The target is the DUF3343 domain-containing protein from Gudongella.

Target sequence: MKREEYGIITFESTHHAMAAESYLKGQGIFTKTIPTPRDITLSCGLSIMIIKDDIERVKEFRSKGDFRSKAIYSLVIEDGNRKLEMLE

Starting binder sequence: EKKIKKFLKDYYGEFYDEFSGNAEEVKKQIEDLYKLVKDEKKRKLIKKALDFIDENDLSEIEKEKIYAVIGRIMSGSADEDFEKKFLEAIQ

Backbone model:
């Protein structure tokens, strides 16, 4: 059985997404640029995936205003089941 | 076409089936950002990728995935090895 846990950062605009990814890379945080996952609405079509272990650091950067974003989600995929939960 | 599918599966991994969005919206966003790219190497790679999408019979989900890879190249998150592998996949 395989369990995958991720953070998903969503944005108001692709400009914000590009700037955020550049910032996070500069902080040594592994990111992937992805299409916005299904079930997430009212966001631009690009999002950033991060690993579970980095979620709290990214939340801290966001709270300090180091990058602009719309929301941060937790995505868990386990045995073909997915659970998406807005964290902030 | 076969190479691009392998590239996308390698990149997306467990995320491969998480998308059902509209490729057209992402396309417009990527095309608008492309107008601002100044780096000649990136511009050539991105143009080739955009042409590849237009010239091949790809699903909307495949198109959406490739547009996001173009976004990664634009953001500066892709290194030379990633760009080389992507270029090989769209030839």
């Amino acid at each position: 059985m395989k369990r995958e846990e991720y953070g998903i950062i969503t944005f108001e605009s692709t400009h914000h997404a590009m700037a955020a990814e550049s910032y996070l890379k500069g902080q040594g945080i592994f990111t992937k640029t992805i299409p916005t996952p299904r079930d997430i609405t009212l966001s631009c079509g690009l999002s950033i995936m991060i690993i579970k272990d980095d979620i709290e650091r990214v939340k801290e950067f966001r709270s300090k205003g180091d990058f602009r974003s719309k929301a941060i989600y937790s995505l868990v995929i386990e045995d073909g089941n997915r659970k998406l939960e807005m964290l902030e | 076409e076969k190479k691009i599918k392998k590239f996308l599966k390698d990149y997306y991994g467990e995320f491969y089936d998480e998308f059902s969005g509209n490729a057209e919206e992402v396309k417009k966003q990527i095309e608008d950002l492309y107008k601002l790219v100044k780096d000649e190497k990136k511009r050539k790679l991105i143009k080739k990728a955009l042409d590849f999408i237009d010239e091949n019979d790809l699903s909307e989900i495949e198109k959406e995935k490739i547009y996001a890879v173009i976004g990664r190249i634009m953001s500066g998150s892709a290194d030379e090895d990633f760009e080389k592998k992507f270029l090989e996949a769209i030839q």

All structures and binding effects described here were computed, and none was measured.

V26Q+R72T, two helix substitutions in the starting design, were examined first. Predicted binding to the target was diminished by the pair. In the parent, the binder's Val26 packed on the target's Gly45 and Leu46; Gln26 kept Gly45, adding a side-chain hydrogen bond to its backbone, but lost Leu46. Arg72 had formed a salt bridge with target Glu21 and a hydrogen bond to the backbone of Thr31, whereas Thr72 only grazed Glu21 and Thr33. Losing a positive charge opposite Glu21 probably hurt, though the pair cannot be separated. The starting design remained the parent.

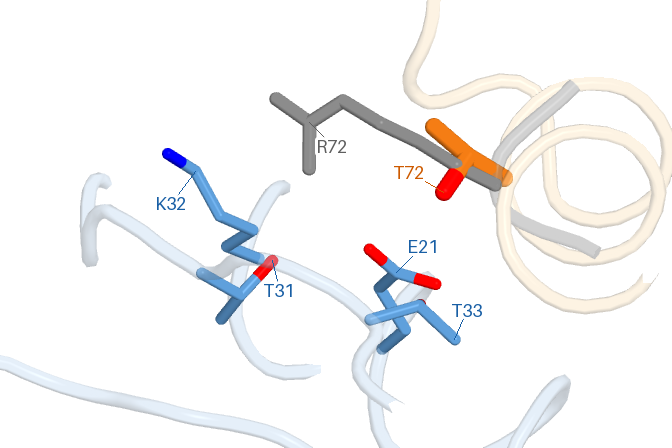
R72T in close-up, with the old side chain in gray, the new one in orange and target residues Glu21, Thr31, Lys32 and Thr33 in blue. Each close-up shows one of several predicted models, with close polar atoms joined by dashes; the text counts only contacts that most of the models share.

Once F15L+E18W were introduced, both in the loop after the first helix, the binder became neither a tighter nor a weaker binder by prediction. Phe15 had packed on target Tyr6, Ile8, Met49 and Leu75; Leu15 touched Met49 and Ile77. Glu18 gave up its salt bridges with Arg38 and Arg82, and Trp18 instead packed on a broad patch including Ile8, Pro37, Leu75 and Arg82. The likely reading is an even trade of charge pairing for aromatic packing. Neither substitution was carried forward.

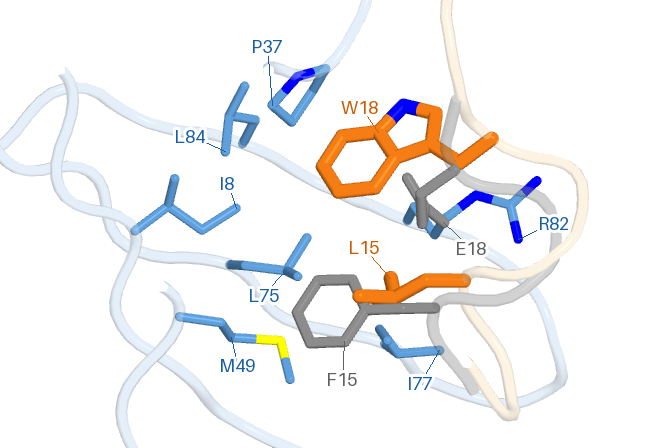
F15L and E18W in close-up, with target residues Ile8, Pro37, Met49, Leu75, Ile77, Arg82 and Leu84.

Variant Y12V+S75H, with one change in helix 1 and one in helix 4, behaved as a severely compromised binder in the predictions. In the parent, Tyr12 packed on the target's strand residues Ile34 and Pro35, while Ser75 sat against Met18 and Glu21 on a target helix and hydrogen-bonded to Glu21. The model found no dependable placement for the variant, so its new contacts cannot be read. Valine lacks the aromatic ring that had covered Ile34 and Pro35, which may be part of the cause. The starting design stayed as the parent.

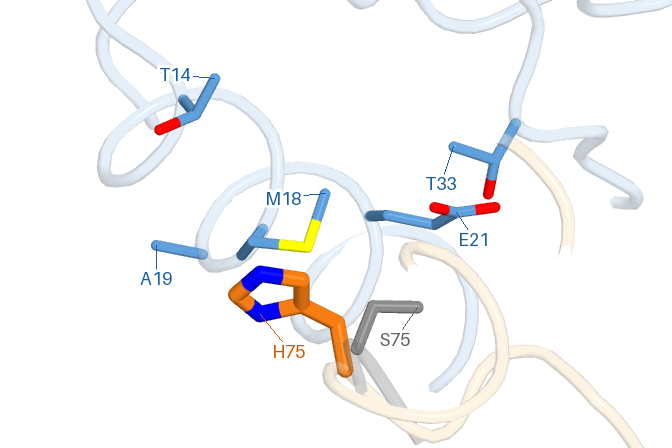
S75H laid onto the earlier design's pose, with target residues Thr14, Met18, Ala19, Glu21 and Thr33.

Next, F15W+G71R were examined, one in the loop and one in helix 4. Predicted binding was greatly diminished by them. Phe15 had filled a hydrophobic patch of Tyr6, Ile8, Met49 and Leu75 on the target, and Gly71 had passed close to Met18 and Thr33 with little real contact. No trustworthy pose emerged for the variant. Both substitutions add bulk, so crowding is a reasonable suspicion, but which one mattered more is unknown. The parent was unchanged.

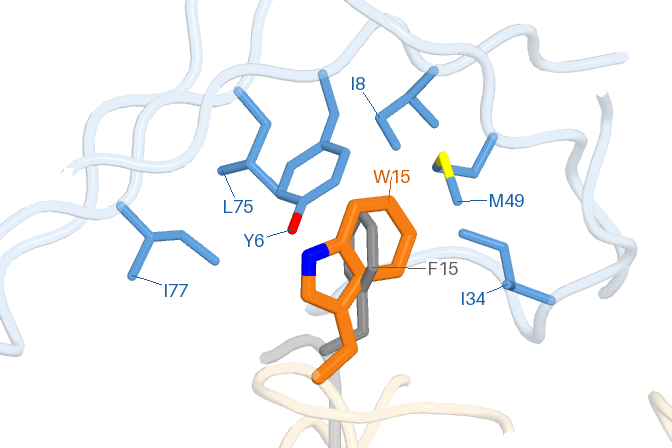
F15W laid onto the earlier design's pose, with target residues Tyr6, Ile8, Ile34, Met49, Leu75 and Ile77.

With E18F+S75R introduced, in the loop and helix 4 respectively, the binder became a far weaker one by prediction. Glu18 had paired its negative charge with Arg38 and Arg82 of the target, and its backbone had bonded with that of Arg38. Ser75 had been a small polar contact for Met18 and Glu21. The variant's pose was too uncertain to show what replaced these. Phenylalanine cannot form the salt bridges of Glu18, one plausible contribution to the loss. Both substitutions were dropped.

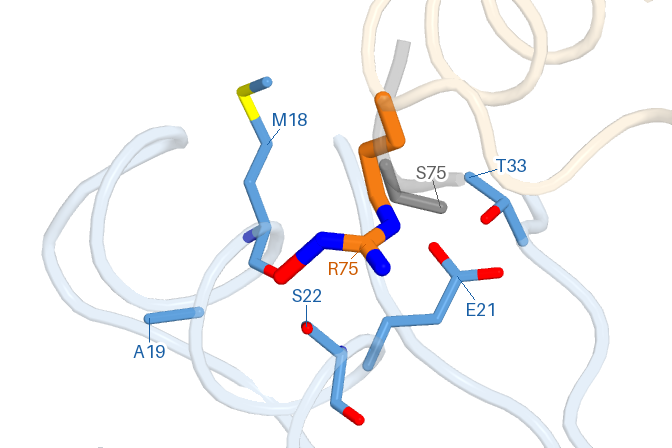
S75R in close-up, with target residues Met18, Ala19, Glu21, Ser22 and Thr33.

Variant A68N, a single substitution in helix 4, behaved as a severely compromised binder in the computed ranking. Ala68 had packed on the target's Ile34 and Pro35. Asn68 kept both contacts and even gained a side-chain hydrogen bond to the backbone of Ile34. Elsewhere, the backbone pairing of Glu18 with Arg38 disappeared, as did the packing of Arg72 on Thr33. A polar side chain may sit poorly against this largely hydrophobic patch, but the local contacts alone do not account for so large a drop. Ala68 was retained.

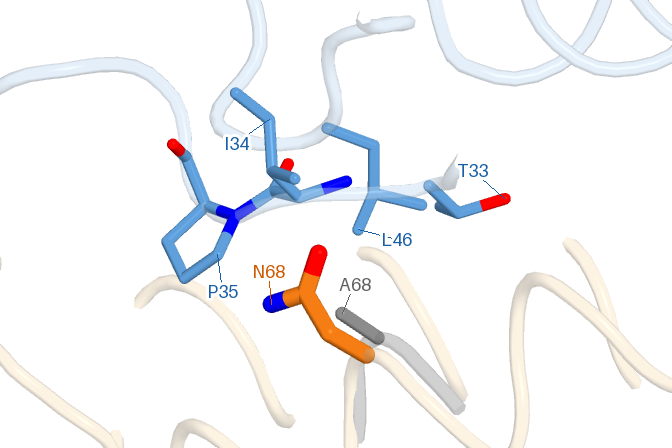
A68N in close-up, with target residues Thr33, Ile34, Pro35 and Leu46.

Here Y11V, in helix 1, was examined. Predicted binding to the target was strongly diminished by it. Tyr11 had packed on Lys32 and used its side chain to hydrogen-bond to the backbone of Thr33, while its own backbone bonded to Lys32. Val11 preserved only the backbone bond. Tyr12 picked up the hydrogen bond to Thr33, yet Glu18 lost its packing on Arg82 and its backbone pairing with Arg38. Valine has neither an aromatic ring nor a hydroxyl, which probably explains the local loss. Tyr11 stayed in the parent.

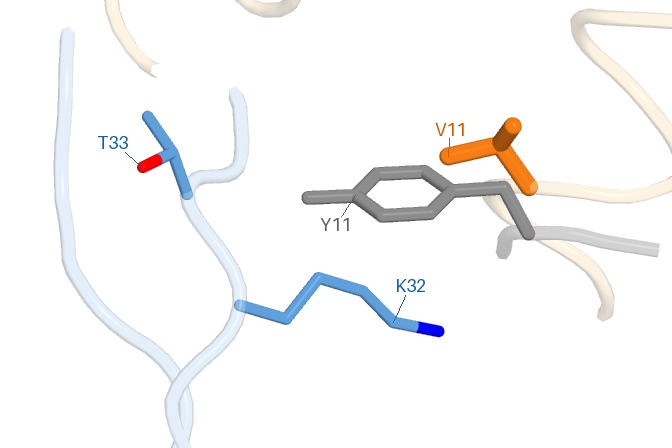
Y11V in close-up, with target residues Lys32 and Thr33.

Once F15V+A68M were introduced, in the loop and helix 4, the binder became a much weaker binder by prediction. Phe15 had covered Tyr6, Ile8, Met49 and Leu75, and Ala68 had nestled against Ile34 and Pro35. The model gave no reliable arrangement for the replacements. Valine is smaller than phenylalanine and methionine larger than alanine, so both positions may have suffered a mismatch in size; the result does not say which dominated. The starting design was still the parent.

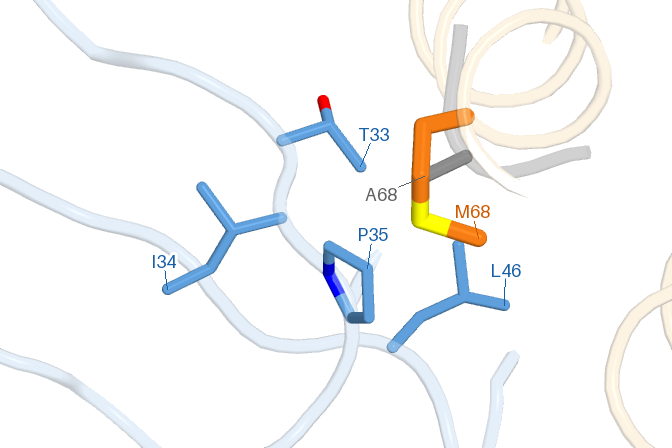
A68M in close-up, with target residues Thr33, Ile34, Pro35 and Leu46.

Variant N22Q+Q29E, with one change in a loop and one in helix 2, behaved as an improved binder in the predictions. Neither Asn22 nor Gln22 held a steady contact with the target. Gln29 had packed on Thr14; Glu29 kept that contact and added a side-chain hydrogen bond to the backbone of Gly45. Nearby, Leu33 also came to pack on Thr14. The new hydrogen bond points to Glu29 as the likelier contributor, although the two substitutions were never separated. Both were carried forward into a new parent.

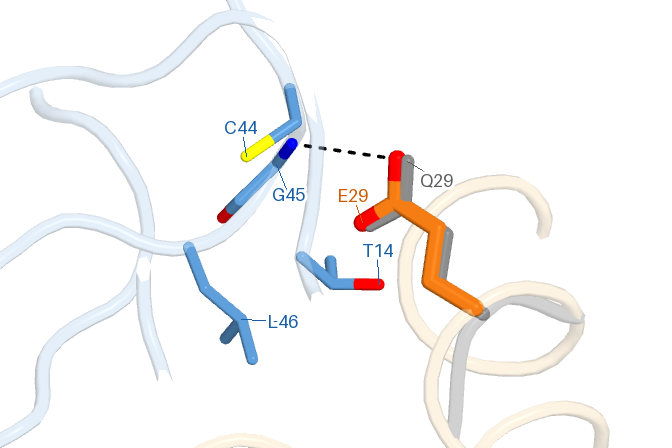
Q29E in close-up, with target residues Thr14, Cys44, Gly45 and Leu46.

On this new parent, F19L+E64D were examined, in the loop and helix 4. Predicted binding was diminished by them. Phe19 had packed on Ile34, Pro35 and Pro37 of the target; Leu19 kept the first two only. Asp64 still touched Pro35, as Glu64 had. The backbone bonds of Asp17 and Glu18 to Arg38 were also lost, and Glu14 came near the like-charged Glu4. Leucine offers no aromatic face for the proline-rich edge, a possible reason for the decline. Neither substitution was kept.

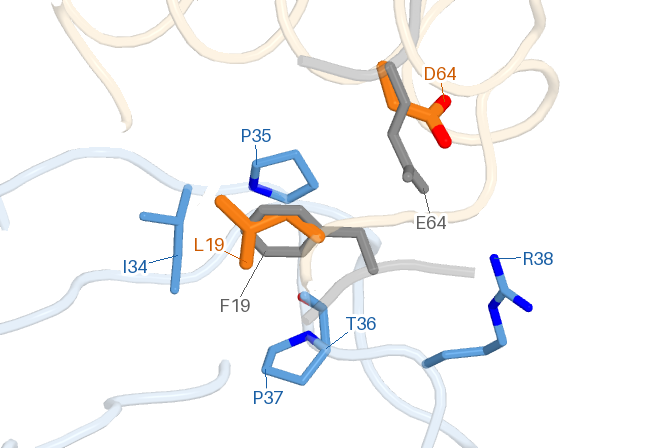
F19L and E64D in close-up, with target residues Ile34, Pro35, Thr36, Pro37 and Arg38.

With F19Y+V26I introduced, in the loop and helix 2, the binder became a tighter one by prediction. Tyr19 gave up Ile34, Pro35 and Pro37, packing on Arg38 instead and pairing with it backbone to backbone. Ile26 held the same Gly45 and Leu46 contacts as Val26. Next door, Ser20 gained packing and a backbone pairing with Thr36, while Glu14 lost its packing on Glu4. An aromatic ring beside a positively charged arginine is generally favorable, which may have helped, but Ile26 could share the credit. Both substitutions joined the parent.

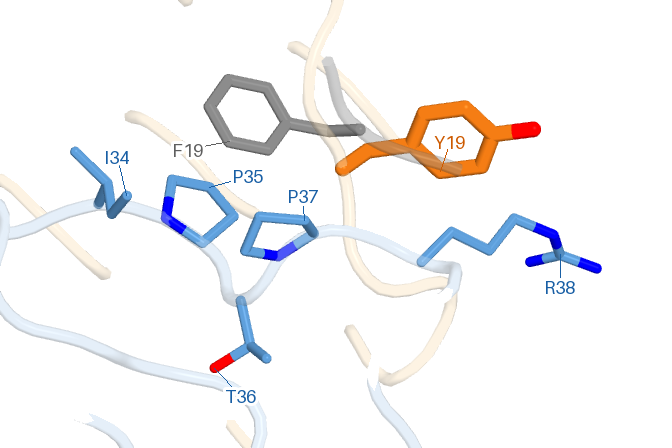
F19Y in close-up, with target residues Ile34, Pro35, Thr36, Pro37 and Arg38.

Variant F15I+E64D, in the loop and helix 4, behaved as a severely compromised binder in the predictions. Phe15 had packed on Tyr6, Met49 and Leu75; Ile15 reached only Ile77. Asp64 again kept Pro35. Tyr16 newly packed on Ile34 and Met49, but Glu18 lost its salt bridge with Arg82 and Ser20 its contacts with Thr36. The shrunken hydrophobic contact at position 15 probably contributed, without excluding a role for Asp64. The parent stood.

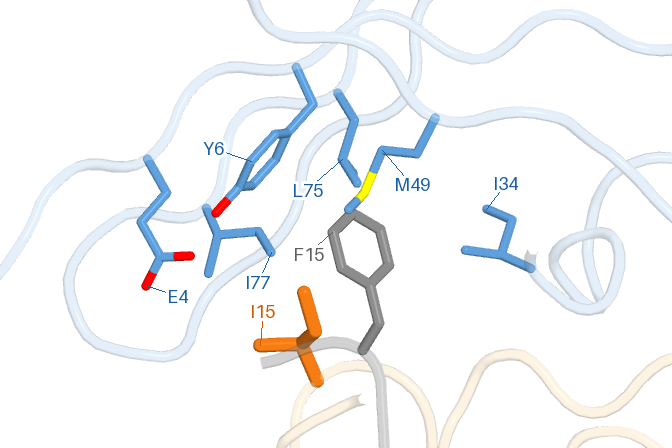
F15I in close-up, with target residues Glu4, Tyr6, Ile34, Met49, Leu75 and Ile77.

Here G21Q+Y67V, in the loop and helix 4, were examined. Predicted binding was greatly diminished by them. Gly21 and Gln21 each made only marginal contact with target Arg38, and the slight touch of Tyr67 on Leu46 vanished with Val67. The larger changes lay nearby: Tyr19 lost its packing and backbone pairing with Arg38, and Ser20 its backbone pairing with Thr36. Glycine is unusually flexible, so replacing it may have disturbed this loop, though Val67 cannot be ruled out. Both substitutions were set aside.

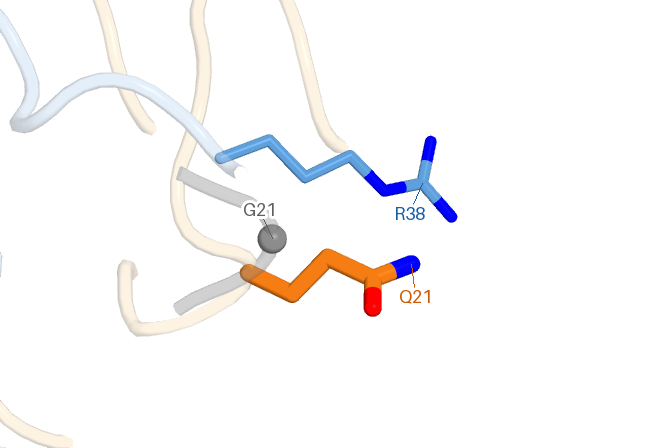
G21Q in close-up, with target residue Arg38.

Once L33F+K65R were introduced, in helices 2 and 4, the binder became neither a tighter nor a weaker binder by prediction. Leu33 had packed on Thr14 and His15 of the target; Phe33 packed on His15 and Met18. Lys65 had rested on Pro35, which Arg65 scarcely met. Tyr11 regained the side-chain hydrogen bond to the backbone of Thr33 as Tyr12 gave it up. Gains and losses seem to have balanced, and the parent kept Leu33 and Lys65.

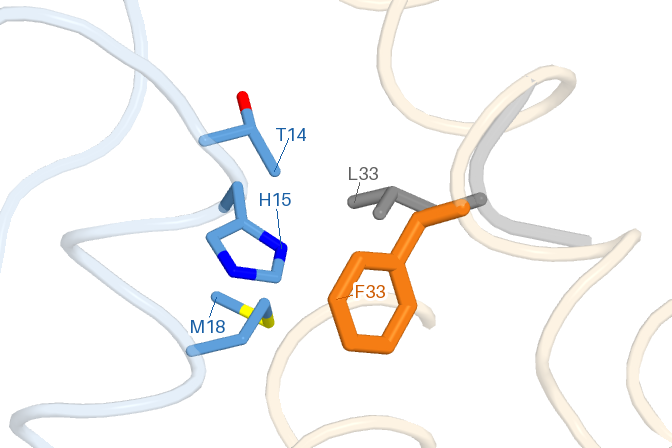
L33F in close-up, with target residues Thr14, His15 and Met18.

Variant F15L, now alone in the loop, behaved as an improved binder in the predictions. Leu15 kept the packing of Phe15 on Tyr6 and Met49 but not on Leu75. Glu14 beside it regained a salt bridge with target Lys2 and packing on Glu4. The smaller side chain may have let the loop settle better, an inference that the recovered charge pair supports. The same substitution had made no difference alongside E18W in the starting design, so its value may depend on its surroundings. Leu15 entered the parent.

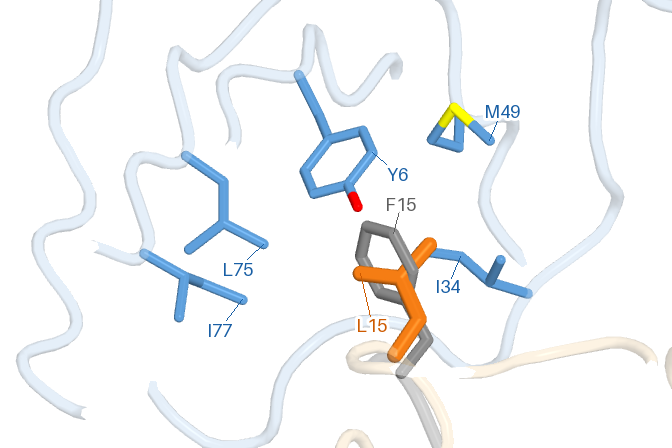
F15L in close-up, with target residues Tyr6, Ile34, Met49, Leu75 and Ile77.

Lastly, R72S, in helix 4, was examined. Predicted binding to the target was strongly diminished by it. Arg72 had hydrogen-bonded through its side chain to the backbone of Thr31; Ser72 bonded to Thr33 instead. Farther away, Glu14 lost its salt bridge with Lys2 and Leu15 its packing on Tyr6. Serine is too short to replace arginine's long reach and carries no charge, a likely part of the problem. Arg72 was kept.

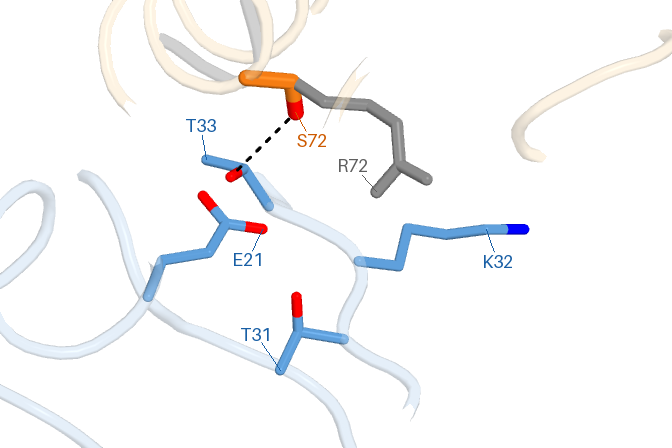
R72S in close-up, with target residues Glu21, Thr31, Lys32 and Thr33.

The best design was therefore the parent that carried F15L, F19Y, N22Q, V26I and Q29E together, predicted to bind far better than the starting design.

Final binder sequence: EKKIKKFLKDYYGELYDEYSGQAEEIKKEIEDLYKLVKDEKKRKLIKKALDFIDENDLSEIEKEKIYAVIGRIMSGSADEDFEKKFLEAIQ

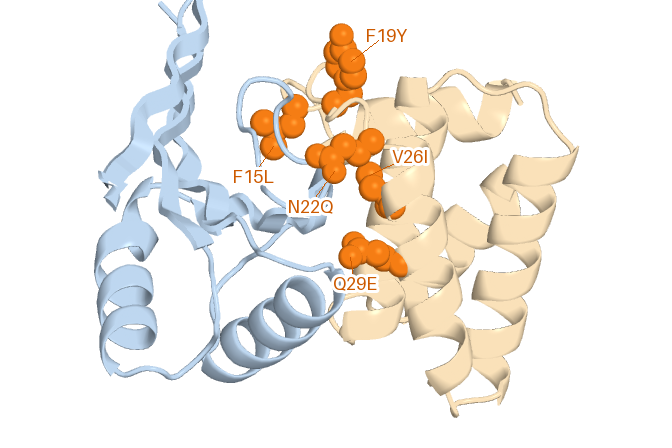
The whole final complex, with the target in pale blue, the binder in pale orange and the side chains that differ from the start as orange spheres.

In the final model, Gln22 hydrogen-bonded to the backbone of target Ser43, and Glu29 bonded to Thr14 rather than Gly45.

Taken together, the predictions favor a binder that keeps Tyr11 over Lys32 and Thr33, where an aromatic ring with a hydroxyl served and valine failed. Tyr12 beside it probably deserves the same care, although its valine was tested only in a pair. Position 68, against Ile34 and Pro35, favors small, nonpolar alanine: asparagine failed alone, and methionine failed in company. Position 72 favors arginine, since serine alone was costly and threonine was part of a weaker pair.

Near Tyr6 and Met49, position 15 favors leucine, with phenylalanine workable; tryptophan, valine and isoleucine all appeared in much weaker pairs. Tyrosine at 19, beside Arg38, and isoleucine at 26, against Gly45 and Leu46, arrived together in a better design, as did glutamine at 22 and glutamate at 29, so their separate worth remains open. Glutamate at 18 can pair with Arg82, though tryptophan was tolerated alongside Leu15. Near Met18 and Glu21, small serine at 75 looks safer than histidine or arginine, again judged only from pairs. What to avoid, then, is trimming Tyr11 or Arg72, placing a polar group at 68, and, more tentatively, adding bulk at 75 or disturbing the loop around Gly21.